# Recognition of a bacterial DUF1801 domain-containing protein by a nanobody

Target, a DUF1801 domain-containing protein: MTTPCVFIRRCCDIAALASTLAPPPDEIADALNAFDAPVRNKLISLRALIYETAEETPQIGRISETLKWGQPSYAPAKPRIGSSIRLGTSNKAAGQCALFFICHTNLVDQFREIYAETLRFEGNRAIVINPAGALPREPLKHCIAMALSYHLNKQAGLS

Starting nanobody, numbered sequentially along its chain: QVQLVESGGGLVQPGGSLRLSCAASGFTFSNYWMNWYRQVPGQGLEWVTSIFVLGGTLYADSVKGRFTVSRDNPKSTVSLQMNSLKPEDTGVYYCMAFNSGGPSSLHWGQGTQVTVSS

In silico complex, binder last:
Amino acid sequence: MTTPCVFIRRCCDIAALASTLAPPPDEIADALNAFDAPVRNKLISLRALIYETAEETPQIGRISETLKWGQPSYAPAKPRIGSSIRLGTSNKAAGQCALFFICHTNLVDQFREIYAETLRFEGNRAIVINPAGALPREPLKHCIAMALSYHLNKQAGLS
Amino acid sequence: QVQLVESGGGLVQPGGSLRLSCAASGFTFSNYWMNWYRQVPGQGLEWVTSIFVLGGTLYADSVKGRFTVSRDNPKSTVSLQMNSLKPEDTGVYYCMAFNSGGPSSLHWGQGTQVTVSS
């Protein structure tokens, strides 16, 4: 059974029911629409999960949504809160979605230590998601929160 | 050295309550993001909740409204109040301390067993 574009938006709204998520800016929508449907739909679900996580974590605040190297990029709007997350496709596994993290944060190594049996990873920079599979929401929400709060935790550790 | 010691686990009937505690030593507790995880039989490690350095909280969908995490920085403890317990909450509950500064920032406790059964 195939789901039309209108139903896909309703499915994405269901996945983000906890928020009044505004449509993405045109440049973000264009970047997402350039992907094939399975990948595009999963990236839209990941986008919704990023906003849901930020809403549930008030210290993160408002999310800035921009393009970096043609990829949707998400970071706290205020400085010194967290690190950015980019959405795209795996560089090594064709047809797989990816959440990219800033390499020097060591976040992916920490995610791997926690979630080695639950999530798939690429190098020290990406979580890899099969667009056909169910979204592993709980592990992803935690990893997203760790990234978007990165500087808050790092600043405290310097004390 | 660094220690995290969980306590408060036990056997409880469905619908009951338990309060878990995690006592920390060997690091500056107030600088650490504190977390609860559980190992459910036949499944991998599952994140339950986090409490951030400044007191903000985040919960897994399966425990929202039933579990409440809190921290007491002067006593170097983090607690998990578990209400309306269900059989699927059965598992070994682990405390974990996280700090994103420095080369190794993850510390794990040894776990406490929670069993929810009639």

All structures and effects were computed, and nothing was measured in a laboratory.

## Gly102Pro

With Gly102Pro in the nanobody's CDR3, predicted affinity fell steeply. Gly102 had made no lasting contact with the target, yet the mutant could not be placed with confidence. Proline may have denied the loop a backbone shape that glycine allowed.

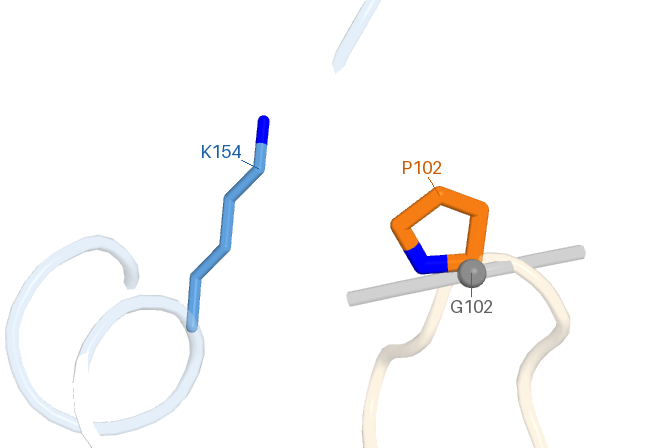
Gly102Pro near target Lys154, with the old side chain in gray, the new in orange and target residues in blue. Only one of the repeated predictions is pictured each time, with dashes for its possible hydrogen bonds; a bond that most other predictions lack is treated as absent in the text.

## Gly101Ala

Gly101Ala, one step back along CDR3, was expected to be a weaker binder than the starting parent. The glycine had only grazed target Lys154, and the alanine mutant had no reliable pose. Even a methyl group may have restricted this loop.

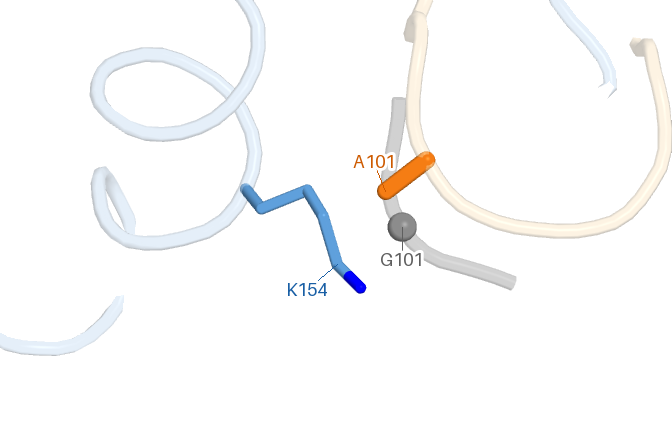
Gly101Ala beside target Lys154.

## Phe52Met/Ser100Phe/Pro103Leu

Phe52Met/Ser100Phe/Pro103Leu was superior by the score and became the parent. In CDR2, Met52 kept the phenylalanine's packing on target Thr57 and also reached Ser149. In CDR3, Ser100 had lain against target Tyr150 and hydrogen-bonded to the backbone of Tyr150 and Lys154. Phe100 exchanged those bonds for broader packing on Met146, Tyr150, Asn153 and Lys154. Leu103 lost the proline's faint touch on target Asn106.

Elsewhere, binder Tyr37 gained a hydrogen bond to target Tyr115, while binder Asn31 let go of target Ala156. Greater nonpolar burial plausibly helped, but no single mutation could be credited.

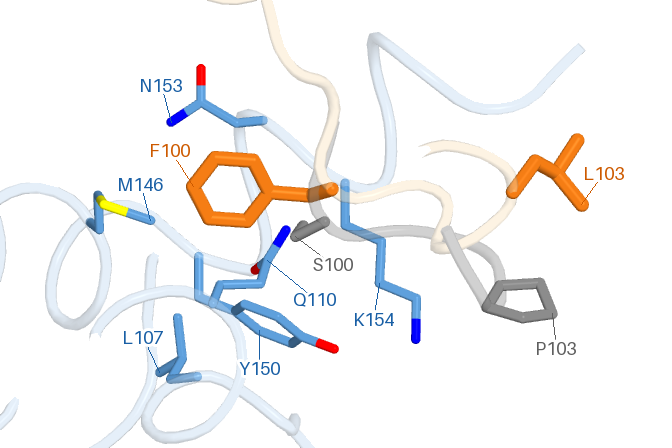
Ser100Phe and Pro103Leu with target Gln110, Met146, Tyr150, Asn153 and Lys154.

## Phe100Met

Predicted affinity rose sharply with Phe100Met, which was carried forward. Methionine packed on the same target residues as the ring had: Met146, Tyr150, Asn153 and Lys154. The contacts therefore did not explain the gain, although a flexible nonpolar chain may have fitted among them more easily than a rigid ring.

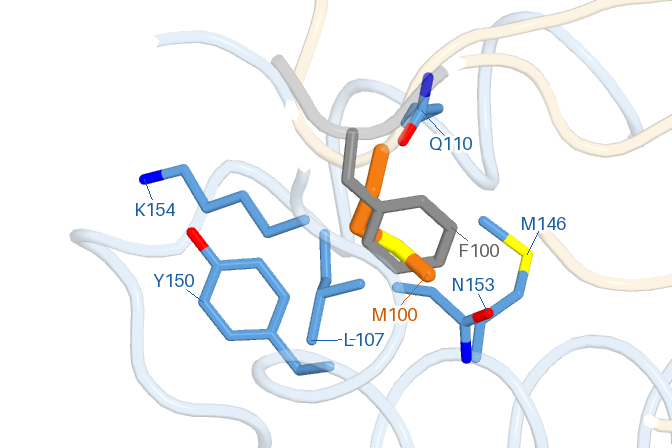
Phe100Met among target Met146, Tyr150, Asn153 and Lys154.

## Leu58Ile

Leu58Ile in CDR2 was expected to be a stronger binder and became the next parent. Leucine had rested on target Glu56 and Lys141, whereas isoleucine rested on Glu56 and Ala145. Target Glu56 also gained a hydrogen bond with the backbone of binder Tyr59 and packing from binder Lys64. Moving the side-chain branch nearer the backbone apparently helped this strand settle against the target.

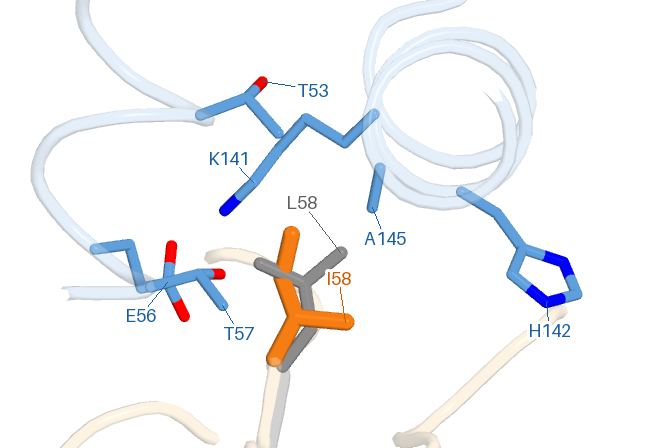
Leu58Ile with target Glu56, Lys141 and Ala145.

## Leu54Asp

Leu54Asp in CDR2 proved far inferior by the score. Leu54 had hydrogen-bonded to target Gln59 through its backbone, which aspartate could in principle also do, but no trustworthy complex emerged. A charge near the target surface may have been costly to strip of water.

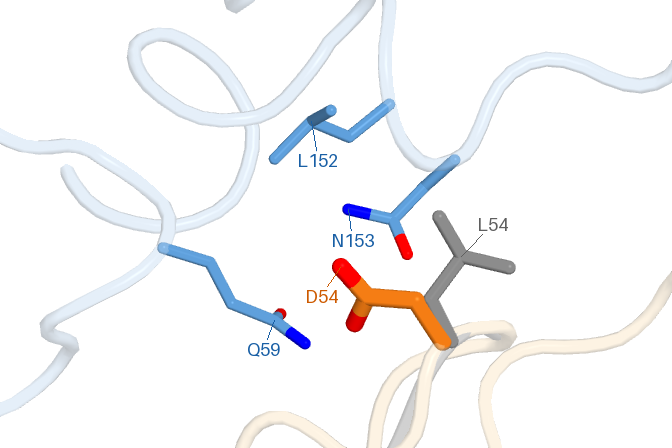
Leu54Asp, laid onto the parent's pose, near target Gln59, Leu152 and Asn153.

## Ile58Tyr

A large fall in predicted affinity followed Ile58Tyr. Isoleucine had fitted against target Glu56 and Ala145, whereas the tyrosine mutant's placement was uncertain. A site that accepted leucine and isoleucine probably lacked room for an aromatic ring.

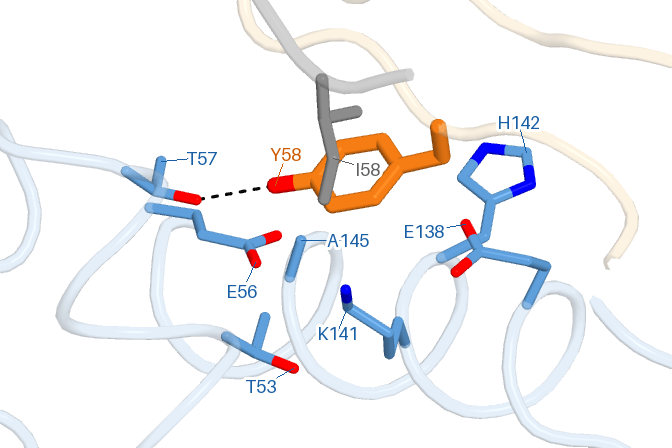
Ile58Tyr with target Glu56, Lys141, His142 and Ala145.

## Met52Leu

Met52Leu was expected to be a much weaker binder. Met52 had packed on target Thr57, and with leucine there was no dependable pose. Both residues are nonpolar, so shape or reach was the likelier cause. Earlier designs had accommodated phenylalanine here, which argued against simple bulk.

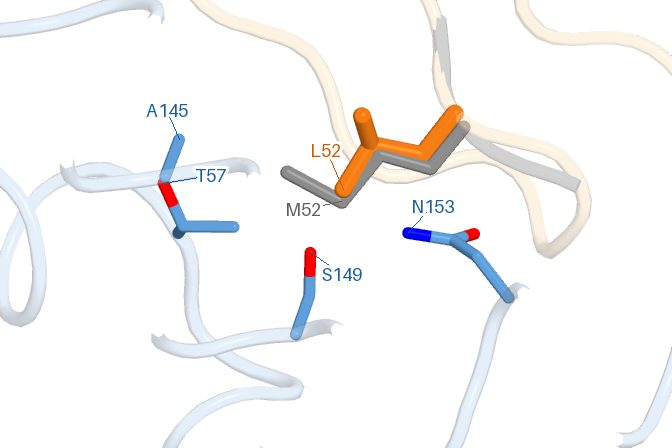
Met52Leu with target Thr57, Ala145, Ser149 and Asn153.

## Val53Asn

Predicted affinity dropped markedly with Val53Asn in CDR2. Valine had packed on target Asn153 and bonded to it through its own backbone. Asparagine still packed there, hydrogen-bonded to the backbone of Asn153 and reached target Ala156, while binder Lys64 stopped packing on target Glu56. The contacts hardly accounted for so large a loss, but the amide may have cost more to desolvate than its bond repaid.

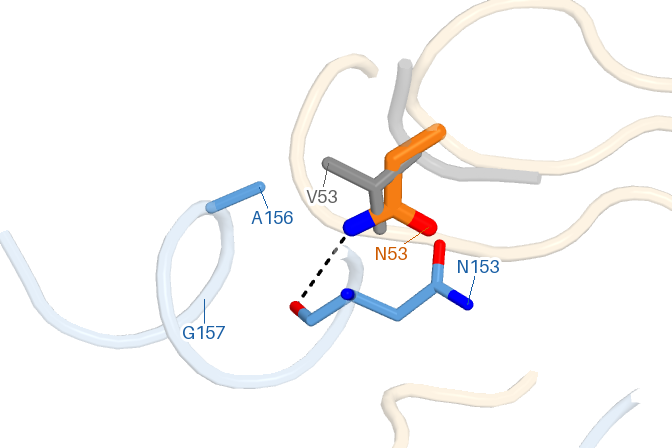
Val53Asn near target Asn153, Ala156 and Gly157.

## Thr28Tyr/Trp33Ser/Asn99Trp

By the score, Thr28Tyr/Trp33Ser/Asn99Trp was greatly inferior to the parent. Position 28 in CDR1 stayed clear of the target. Trp33, also in CDR1, had covered target His142, Ala145, Met146 and Asn153, but serine only brushed Asn153. In CDR3, the backbone hydrogen bond from Asn99 to target Gln110 dwindled to a light touch with tryptophan. CDR2 also lost contacts with target Glu56 and Thr57. Removing the broad ring at position 33 was a likely cause, though it was not tested alone.

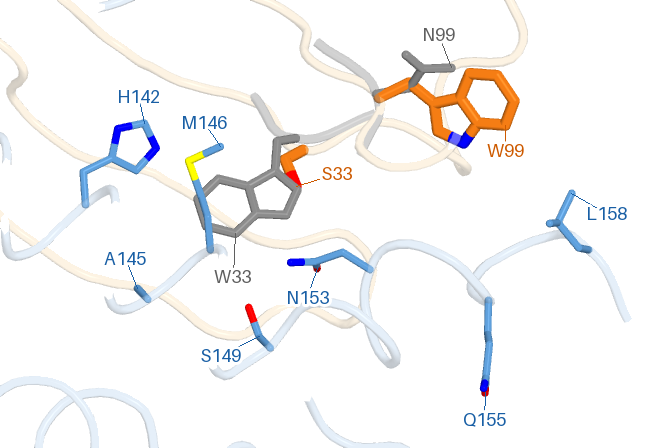
Trp33Ser and Asn99Trp with target His142, Ala145, Met146 and Asn153.

## Leu54Tyr

Leu54Tyr lowered predicted affinity, though less than aspartate had. Tyrosine packed on target Gln59, Leu152 and Asn153, but the parent's backbone hydrogen bond to Gln59 disappeared. The added surface seemingly did not compensate for that bond.

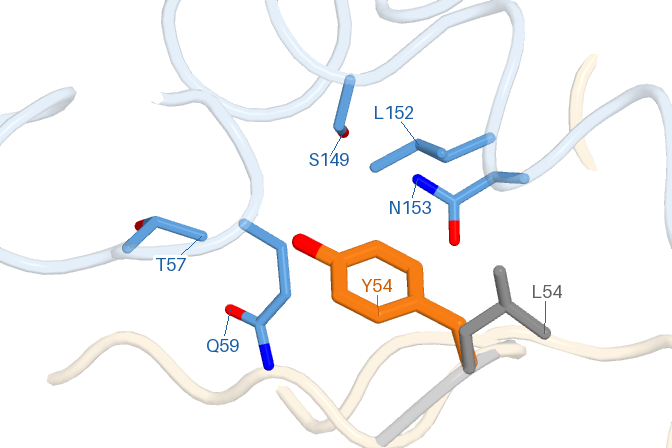
Leu54Tyr against target Gln59, Leu152 and Asn153.

## Thr28Arg/Ile58Thr/Tyr59Phe

Thr28Arg/Ile58Thr/Tyr59Phe was expected to be a far weaker binder, and its position on the target was unresolved. In the parent, Thr28 had made no steady contact, Ile58 had packed on target Glu56 and Ala145, and the backbone of Tyr59 in CDR2 had bonded to target Glu56 and Lys141. Threonine kept isoleucine's branching but was smaller and polar, making it a plausible, unproven source of the loss.

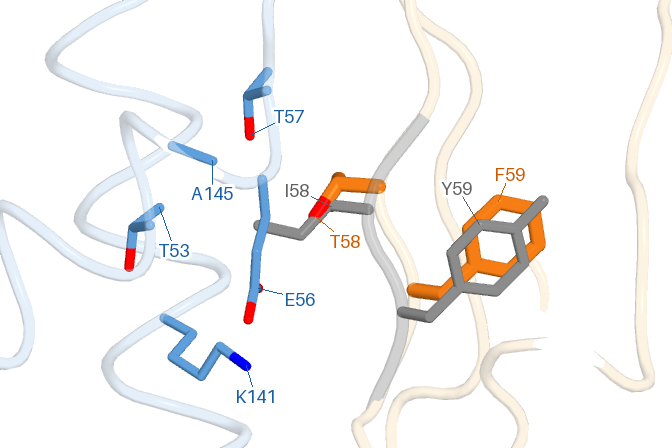
Ile58Thr and Tyr59Phe near target Glu56, Lys141 and Ala145.

## Tyr32Ile/Trp33Val/Val53Tyr

Predicted affinity fell heavily with Tyr32Ile/Trp33Val/Val53Tyr. Neither residue at CDR1 position 32 engaged the target. Val33 retained the tryptophan's packing on target Met146 and Asn153 but missed His142 and Ala145. Tyr53 kept the backbone bond to target Asn153 while shifting its packing to Ala156, and binder Tyr59 lost its bond to target Glu56. The result again suggested a need for a large residue at position 33, without isolating it.

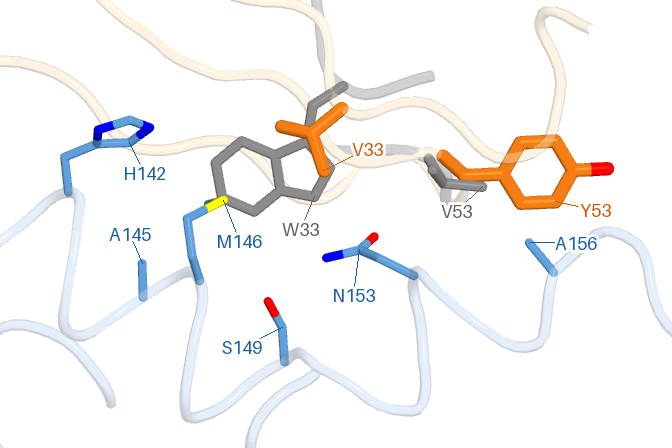
Trp33Val and Val53Tyr with target His142, Ala145, Met146, Asn153 and Ala156.

## Leu106Lys

Leu106Lys in CDR3 was much inferior by the score. Leucine had packed on target Glu113 and Ile114. Lysine gave up both contacts and hydrogen-bonded to the backbone of Glu113 without forming a salt bridge. Binder Tyr37 also lost its bonds to target Tyr115 and His142, and new contacts elsewhere did not compensate. Despite the nearby acid, this site appeared to prefer nonpolar cover.

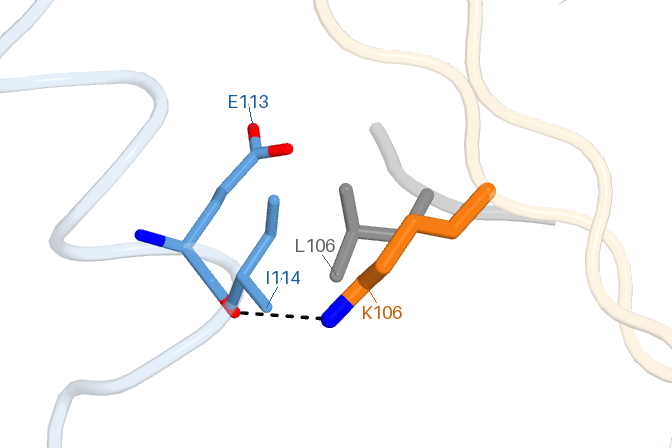
Leu106Lys beside target Glu113 and Ile114.

## Asn35Thr/Tyr59Trp/Gly101Lys

Asn35Thr/Tyr59Trp/Gly101Lys was expected to be a much weaker binder. In CDR1, the shorter Thr35 lost the asparagine's hydrogen bond to target His142. Trp59 preserved the backbone bonds to target Glu56 and Lys141. Gly101 had skimmed target Thr105, Asn106, Gln110 and Tyr150, whereas lysine grazed Lys154 and Ser159. Binder Phe98 also left target Ile114. The missing histidine bond or the loss of glycine could each have contributed, the latter in keeping with Gly101Ala.

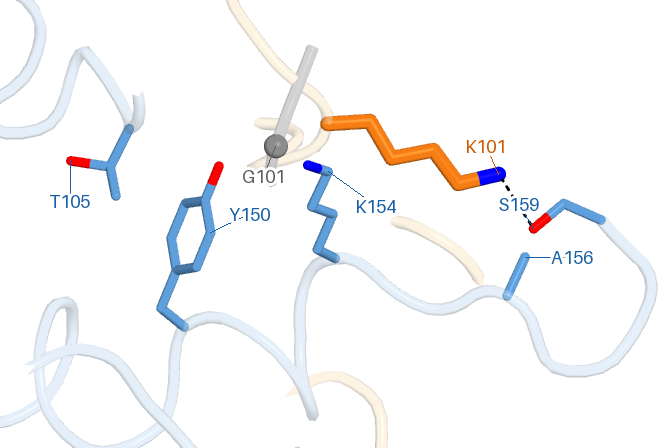
Gly101Lys near target Thr105, Tyr150, Lys154 and Ser159.

## The resulting design

The best design was the parent established by Leu58Ile, carrying Phe52Met/Leu58Ile/Ser100Met/Pro103Leu relative to the start. Its interface was modelled with confidence, and its predicted affinity was far higher than that of the starting nanobody.

Its sequence: QVQLVESGGGLVQPGGSLRLSCAASGFTFSNYWMNWYRQVPGQGLEWVTSIMVLGGTIYADSVKGRFTVSRDNPKSTVSLQMNSLKPEDTGVYYCMAFNMGGLSSLHWGQGTQVTVSS

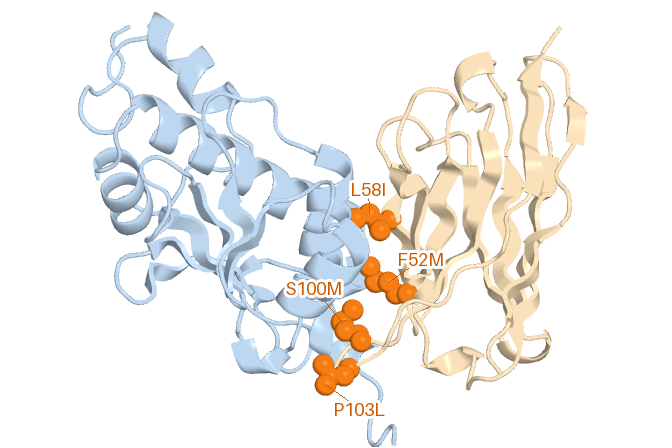
The whole final complex, with the target in pale blue, the nanobody in pale orange and side chains that differ from the start as orange spheres.

## What the target favored

The predictions favored well-fitted nonpolar side chains on a largely helical target surface. Binder Trp33 spanned target His142, Ala145, Met146 and Asn153, and flexible Met100 covered the neighboring patch around Tyr150. Binder Met96, Phe98 and Leu106 covered target Ile114. In CDR2, the preferred residues were methionine at 52, valine at 53, leucine at 54 and isoleucine at 58.

Polar contacts completed the modelled interface. Binder Asn35, Tyr37 and Ser50 hydrogen-bonded to target His142, and the CDR2 backbone bonded to target Glu56, Gln59, Lys141 and Asn153. Framework Asp61 formed salt bridges with target Arg137 and Lys141, as did framework Lys64 with target Glu56, though neither binder residue was varied.

The predictions disfavored charge at binder positions 54 and 106, an amide at 53, tyrosine at 54 or 58, leucine at 52, and replacement of Gly101 or Gly102. Shrinking Trp33 also looked harmful, although it was tried only alongside other mutations.